Designing a nanobody against an Actinomycetaceae toxin

The target is the toxin component of an Actinomycetaceae toxin-antitoxin system: MRFEFTDSADKHGIPHADAEYAVMHHVDYEILHPRRPGEQSFMFVGLPHALARRYLEVGVAVDGRGRRIVFHAMEVTDLYRHLLPPTDQ

The starting nanobody, numbered sequentially along its chain, is: EVQLVESGGGVVQPGGSLRLSCAASGFTLEDSSVYWYRQAAGIERELIAAIIGEGFIMYVDSVKGRFTISRDNSENTMYLQMNSLRAEDTGLYYCARSVPRPGGGGRVSFRGRSWGQGTLVTVSS

Predicted starting complex, target first:
Amino acid sequence: MRFEFTDSADKHGIPHADAEYAVMHHVDYEILHPRRPGEQSFMFVGLPHALARRYLEVGVAVDGRGRRIVFHAMEVTDLYRHLLPPTDQ
Amino acid sequence: EVQLVESGGGVVQPGGSLRLSCAASGFTLEDSSVYWYRQAAGIERELIAAIIGEGFIMYVDSVKGRFTISRDNSENTMYLQMNSLRAEDTGLYYCARSVPRPGGGGRVSFRGRSWGQGTLVTVSS
Repeated sequence: MRFEFTDSADKHGIPHADAEYAVMHHVDYEILHPRRPGEQSFMFVGLPHALARRYLEVGVAVDGRGRRIVFHAMEVTDLYRHLLPPTDQ
Repeated sequence: EVQLVESGGGVVQPGGSLRLSCAASGFTLEDSSVYWYRQAAGIERELIAAIIGEGFIMYVDSVKGRFTISRDNSENTMYLQMNSLRAEDTGLYYCARSVPRPGGGGRVSFRGRSWGQGTLVTVSS
């Protein structure tokens, strides 16, 4: 799967492969307001690899040409913690 | 009630093809993200393909180029076309959909999965 990354996606030092893995294996997601007409935007939450313990939040836009653009990637924040699986059930 | 029913599994030789179907009732597939998972013996269920939203299609690397996920909204049915099958593709194949829920700031989140019962695919010579 090929993703393009913006400068803003690199701000928090998340390797591209980790962000891609988190999207590809997301546990949950939220639909965001589109950045531009004709785009779809999502916030995915997922692990950066199979043995990881910390979740990432990864913002992805899909434009009208079908390009997949990661515009945000960092460790999950309080804004998206509700997307995590329940712990200590 | 929400139901997902998989069909189309069977026994094929390596290099063969199968087409799986997932018929949905009790909800509209178009309104949910839809997924195919597989489970080999002794292993947890793994995601293999998904349609997120209106057409964001994803494949894991092990099936990319061999499998094609599609959705026919007029039939409320999802499909998985599997080509160039290998022995390691043997397993129980499940379809799933995301469950819409209220999200932060008035948005809609998609959390959890509704599952079918699975259809068995066996790839052996």

Every structure and outcome here is a computational prediction, and none comes from an assay.

We begin with the binder mutations Met58→Asn, Gly104→Ser, Arg107→Lys and Phe110→Pro. This variant ranks far lower than the starting design, which remains our reference, the best so far. Originally, Met58 rests against the toxin's Met1, Val23 and Met24, and Phe110 pairs its backbone with the toxin's Tyr29. Polar asparagine and proline, which lacks a backbone NH, may spoil these contacts, but the variant cannot be placed reliably.

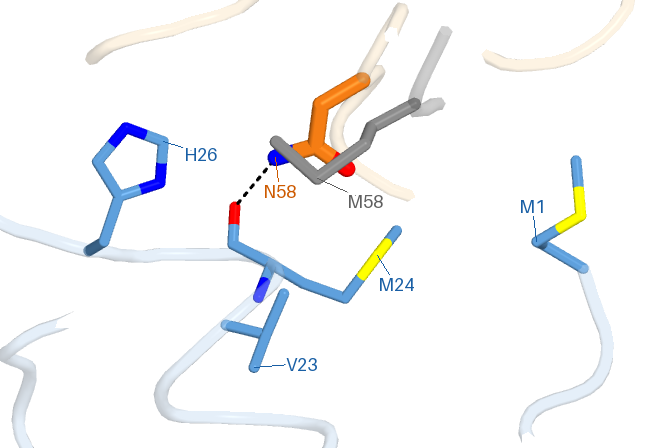
Met58→Asn, with the old side chain gray, the new one orange, and toxin residues Met1, Val23, Met24 and His26 blue. Throughout, dashed lines are the polar contacts of just the one model drawn; a bond that most other predictions lack is treated as absent in the text.

Tyr35→Glu, in CDR1, is predicted to diminish binding. Tyrosine lies against the toxin's His26 and hydrogen-bonds to it, whereas glutamate only grazes it. The ring's reach and flat surface probably matter here.

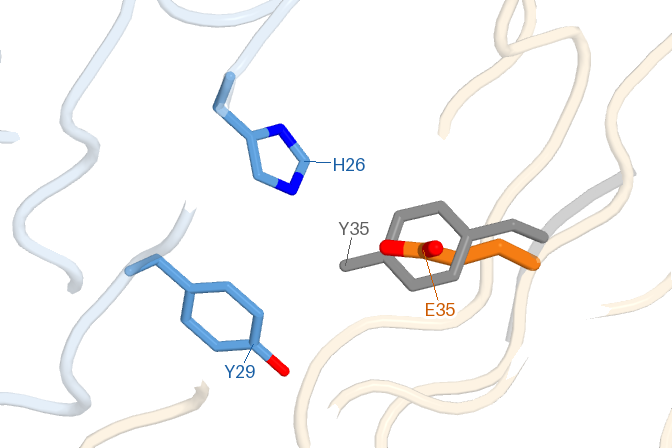
Tyr35→Glu beside the toxin's His26 and Tyr29.

Gly105→Asn, in CDR3, leaves the prediction about level. Neither residue makes lasting contact with the toxin, and we keep the reference.

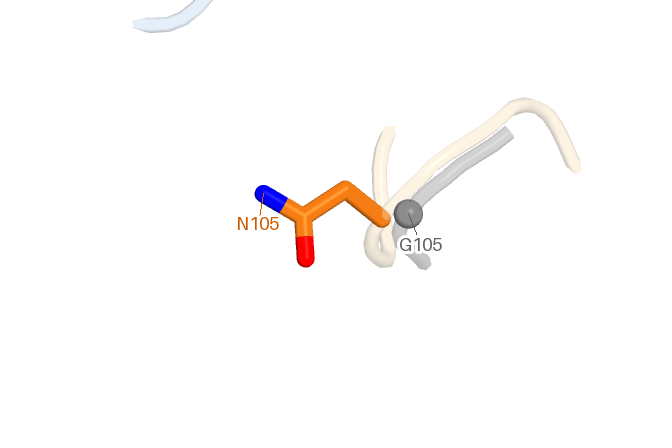
Gly105→Asn, with no toxin residue close enough to draw.

Combining Tyr35→Lys, Phe56→Tyr, Tyr59→Pro and Arg107→Leu gives a far poorer predicted binder, with no dependable bound structure. In the reference, Phe56 sits among the toxin's Phe42, Phe44, Val62 and Arg68, and Arg107 forms a salt bridge with its Glu30. Burying a hydroxyl or removing that charge could be costly, though neither is tested separately.

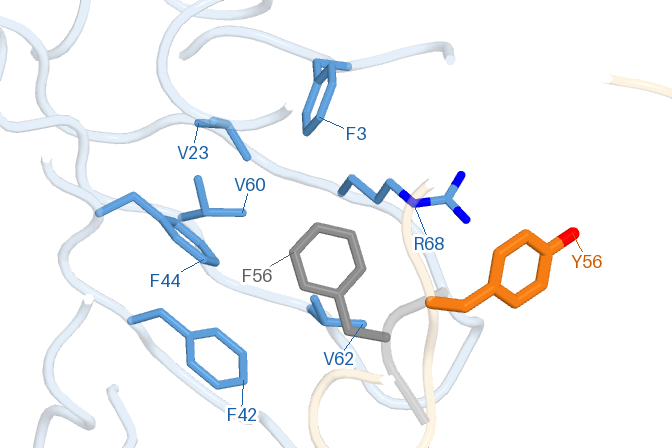
Phe56→Tyr, overlaid on the reference pose, among toxin residues including Phe42, Phe44 and Val62.

With Gly103→His, in CDR3, the design comes out ahead in the prediction. Glycine merely brushes the toxin's Glu30 and His82, while histidine settles against His82, plausibly because its ring supplies surface that glycine lacks. This variant becomes the reference.

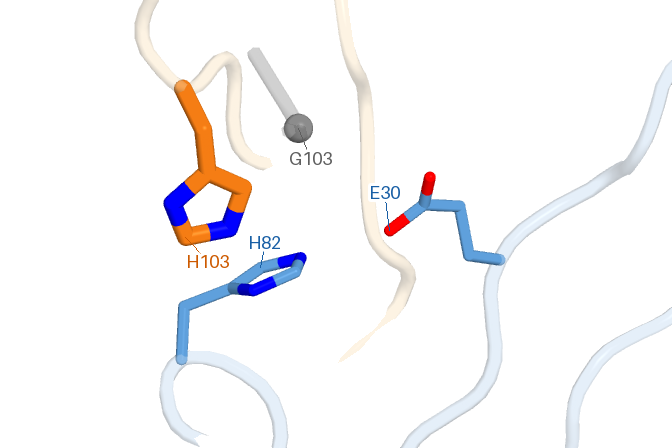
Gly103→His near the toxin's Glu30 and His82.

Next come Gly55→Ile, Phe56→Leu, Met58→Leu and Phe110→His, which together rank about even with the reference and are not kept. Ile55 gains packing against the toxin's Gln40 and Val62, and Leu58 adds its Val23, but the smaller Leu56 gives up its Phe3 and Val60. Gains and losses may cancel.

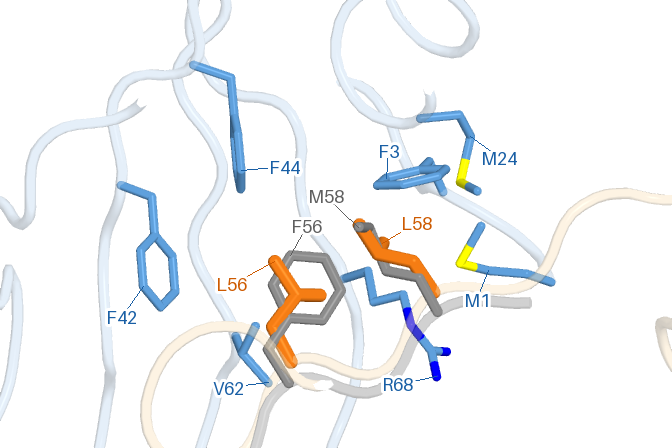
Phe56→Leu and Met58→Leu with toxin residues including Met1, Met24, Phe42 and Phe44.

A variant carrying Gly53→Phe, Phe56→Ala, Met58→Val and Arg111→Trp falls far behind in the prediction. Its position on the toxin is uncertain, so we can only reason from the old contacts. Alanine would vacate much of the hydrophobic patch under Phe56, and tryptophan cannot reproduce Arg111's salt bridge to the toxin's Asp28.

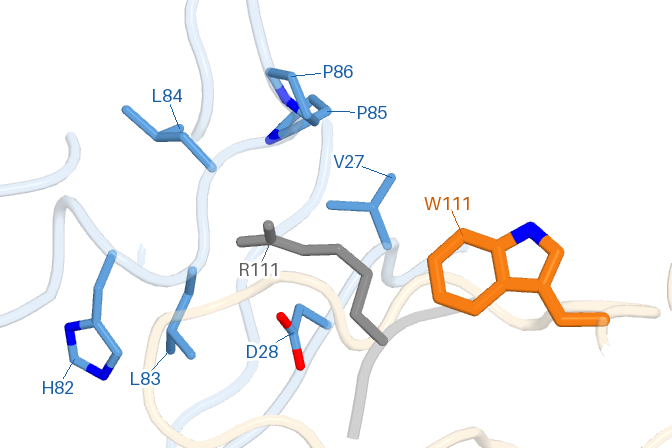
Arg111→Trp, overlaid on the reference pose, near toxin residues including Asp28, His82 and Leu84.

Ser98→Thr with Val108→Gly ranks lower. Position 98 skims the toxin's Tyr29 either way, and position 108 loses its faint contacts. Nearby, Phe110 loses its backbone pairing with Tyr29 and its packing against the toxin's Ile31, suggesting that a flexible glycine loosens this stretch of CDR3.

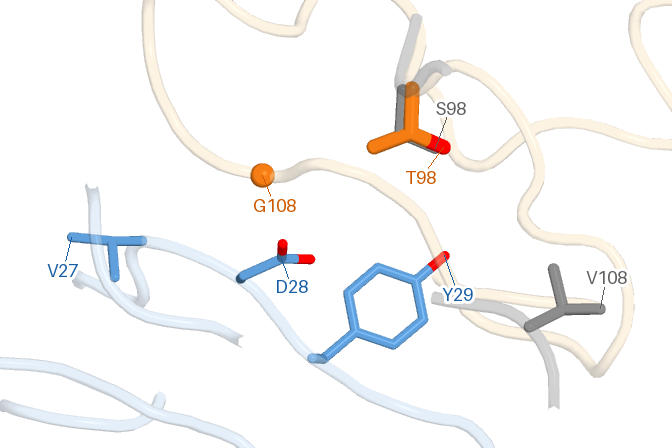
Val108→Gly and Ser98→Thr, with the old binder overlaid on the new pose, near the toxin's Val27, Asp28 and Tyr29.

Gly105→Asn, now alongside His103, makes no appreciable difference to predicted binding. Asparagine just reaches the toxin's His82, where glycine has no stable contact, but apparently too lightly to matter.

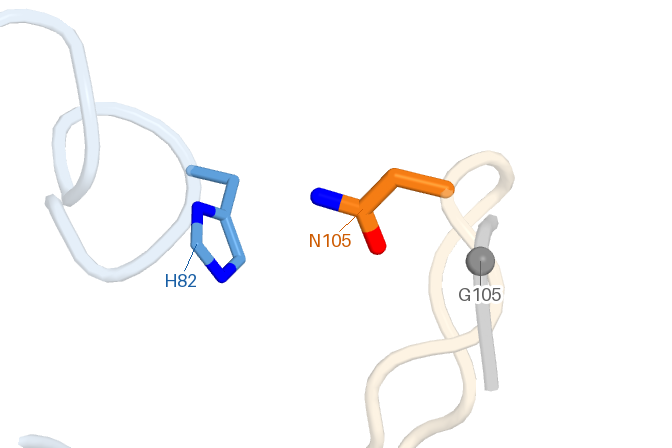
Gly105→Asn beside the toxin's His82.

For Gly112→Asp, also in CDR3, the prediction is roughly a tie. A slight touch on the toxin's Val27 disappears, as does Phe110's backbone pairing with its Tyr29, so that pairing alone seems not to decide the ranking.

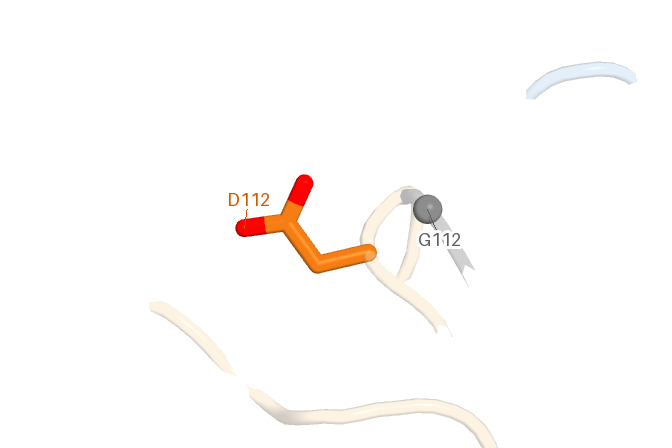
Gly112→Asp, with no toxin residue within drawing range.

Pairing Tyr59→Phe with Gly112→Gln leaves the rank essentially unchanged, and the reference stands. Phe59 keeps only a glancing contact with the toxin's Met24, and Gln112 makes no persistent one. The old residues are peripheral too, which may explain the tolerance.

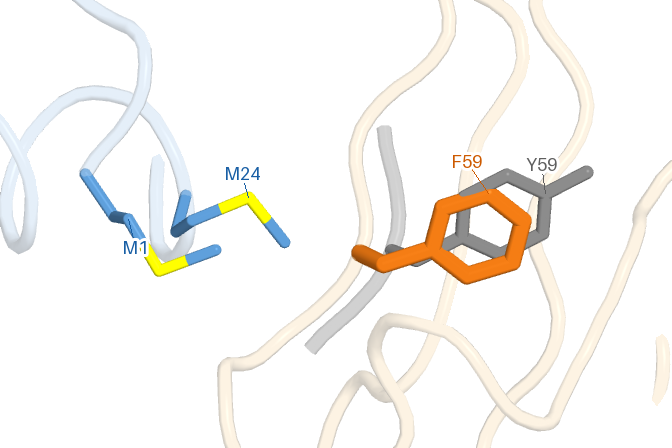
Tyr59→Phe near the toxin's Met1 and Met24.

His103→Gly together with Phe110→Tyr yields a poorer predicted binder. Tyr110 still lies against the toxin's Tyr29 and Ile31, though a backbone hydrogen bond to its Asp28 is gone. Losing histidine's contact with the toxin's His82 is the likelier cause, since that reverses our earlier gain.

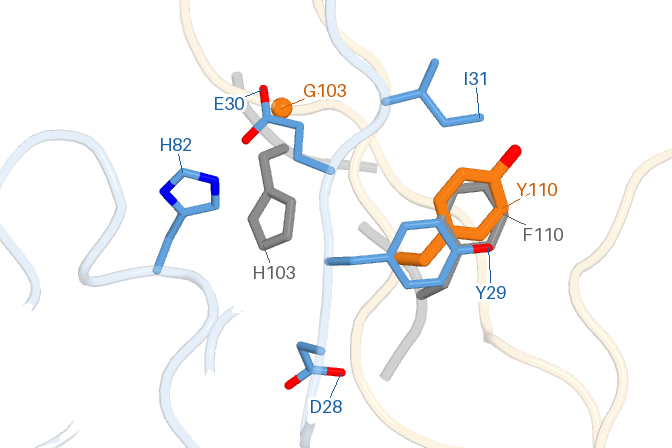
Phe110→Tyr and His103→Gly with the toxin's Asp28 through Ile31 and His82.

Phe56→Leu plus Val108→Ile comes out behind in the prediction. Leucine retains the toxin's Phe42, Phe44, Val62 and Arg68 but no longer reaches its Phe3 or Val60, while position 108 stays marginal. Perhaps nothing here makes up for the lost packing.

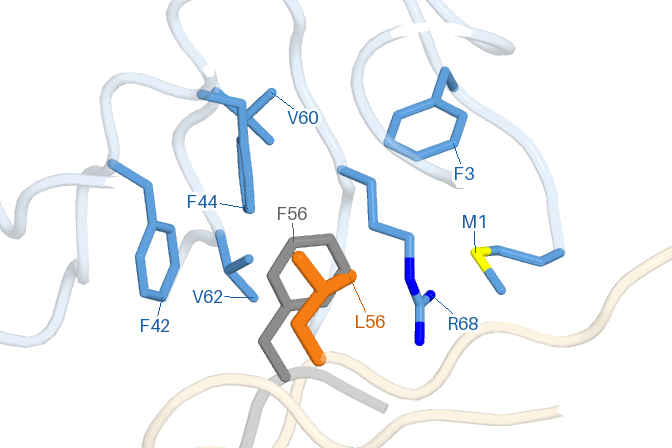
Phe56→Leu among toxin residues including Phe3, Phe42, Phe44 and Val60.

Met58→Leu and Gly112→Pro are jointly predicted to boost binding, and both enter the reference. Position 58 shifts from the toxin's Met1 and Met24 to its Val23, and the binder's Arg107 gains packing against the toxin's Leu79 and His82. Proline, like glycine, hardly meets the toxin's Val27, so any benefit may come from stiffening CDR3. We cannot credit either mutation alone.

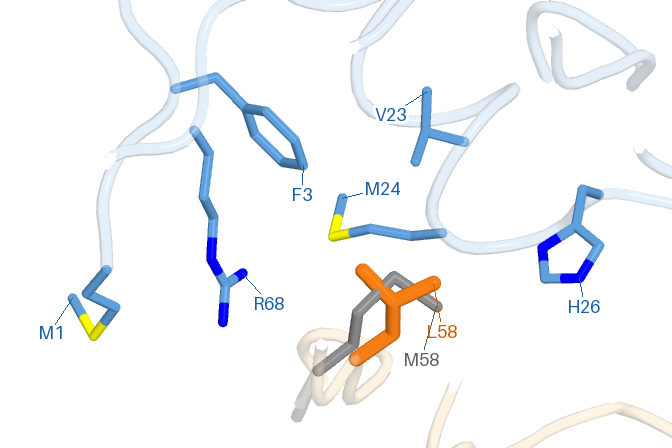
Met58→Leu near toxin residues including Met1, Val23 and Met24.

Taken alone, Gly55→Ile in CDR2 ranks lower. Isoleucine reaches the toxin's Val62, which glycine does not, yet Ser33 and His103 lose their packing on the toxin's Tyr29 and His82 respectively, and Tyr35 loses its hydrogen bond to the toxin's His26. The binder may sit differently, but these contacts do not settle the cause.

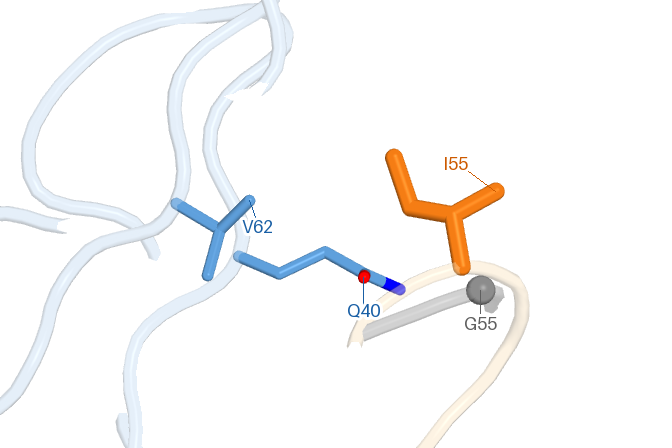
Gly55→Ile beside the toxin's Gln40 and Val62.

Phe110→His is on a par with the reference in the prediction and is not retained. Histidine preserves the backbone bonds to the toxin's Asp28 and Tyr29 and the packing against its Tyr29 and Ile31, so another ring seems acceptable. The Tyr35 hydrogen bond and His103 packing vanish here too, a caution against reading too much into individual contacts.

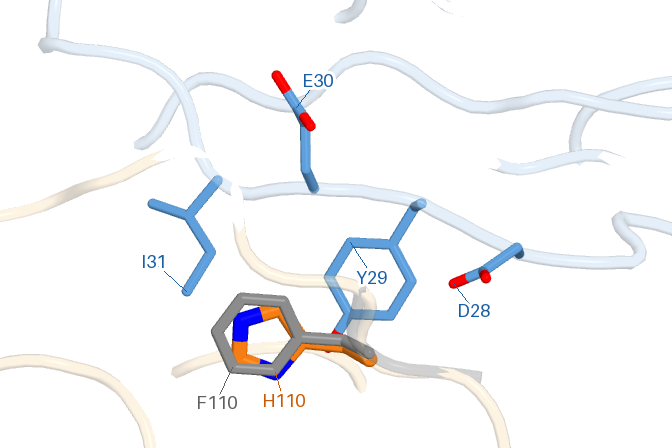
Phe110→His along the toxin's Asp28 through Ile31.

Now take Gly55→Arg, Phe56→Leu, Pro102→Leu and Gly105→Asn. The result is a better predicted binder and becomes the reference. Where glycine has no lasting contact, Arg55 rests on the toxin's Gln40 and hydrogen-bonds to the backbones of its Gly38 and Asp63. Leu56 holds the hydrophobic patch apart from the toxin's Phe3, which Leu58 picks up. Position 102 stays off the interface, and Asn105 only brushes the toxin's His82. Arginine's long polar reach is a plausible explanation, though no variant isolates it.

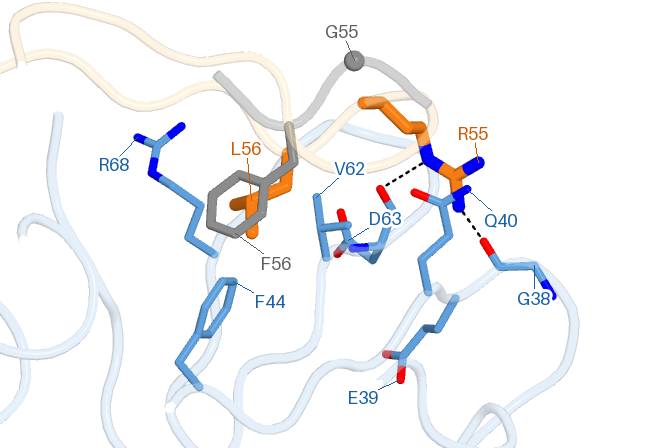
Phe56→Leu and Gly55→Arg with toxin residues including Gly38, Gln40, Phe44 and Asp63.

This is the best design overall, far ahead of the start in the prediction. It carries Gly55→Arg, Phe56→Leu, Met58→Leu, Pro102→Leu, Gly103→His, Gly105→Asn and Gly112→Pro, and its interface is modelled with confidence.

Its sequence is: EVQLVESGGGVVQPGGSLRLSCAASGFTLEDSSVYWYRQAAGIERELIAAIIGERLILYVDSVKGRFTISRDNSENTMYLQMNSLRAEDTGLYYCARSVPRLHGNGRVSFRPRSWGQGTLVTVSS

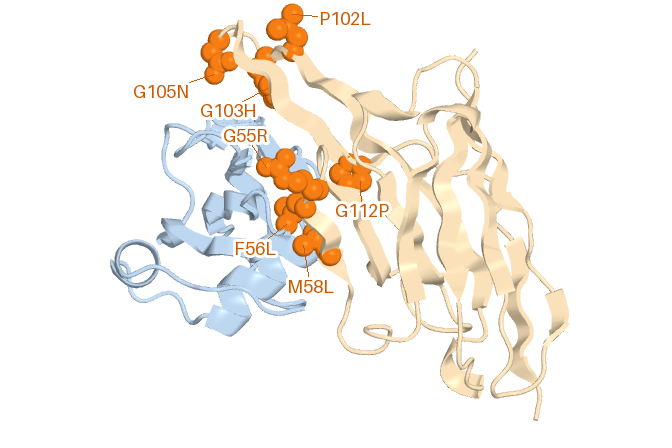
The whole final complex, with the toxin pale blue, the binder pale orange and side chains that differ from the start as orange spheres.

So what does this toxin want from a binder? In CDR2, the predictions favor substantial hydrophobic side chains, with Ile52, phenylalanine or leucine at 56, and Leu58 covering the toxin's surface around Val23, Phe42, Phe44 and Val62. Leu56 appears to need supporting mutations, and at neighboring position 55 the best design has arginine reaching the toxin's backbone. In CDR1, tyrosine is preferred over glutamate at 35, facing the toxin's His26.

In CDR3, the predictions favor His103 against the toxin's His82, the only gain traced to a single mutation. They also support Arg107 and Arg111 beside the toxin's acidic Glu30 and Asp28, and an aromatic ring at 110 along its Tyr29 and Ile31, with proline fitting at 112. They argue against adding isoleucine alone at 55. Less certainly, because these mutations come in combinations, they also discourage alanine at 56, asparagine at 58, glycine at 108, proline at 59 or 110, and replacing the arginines at 107 and 111.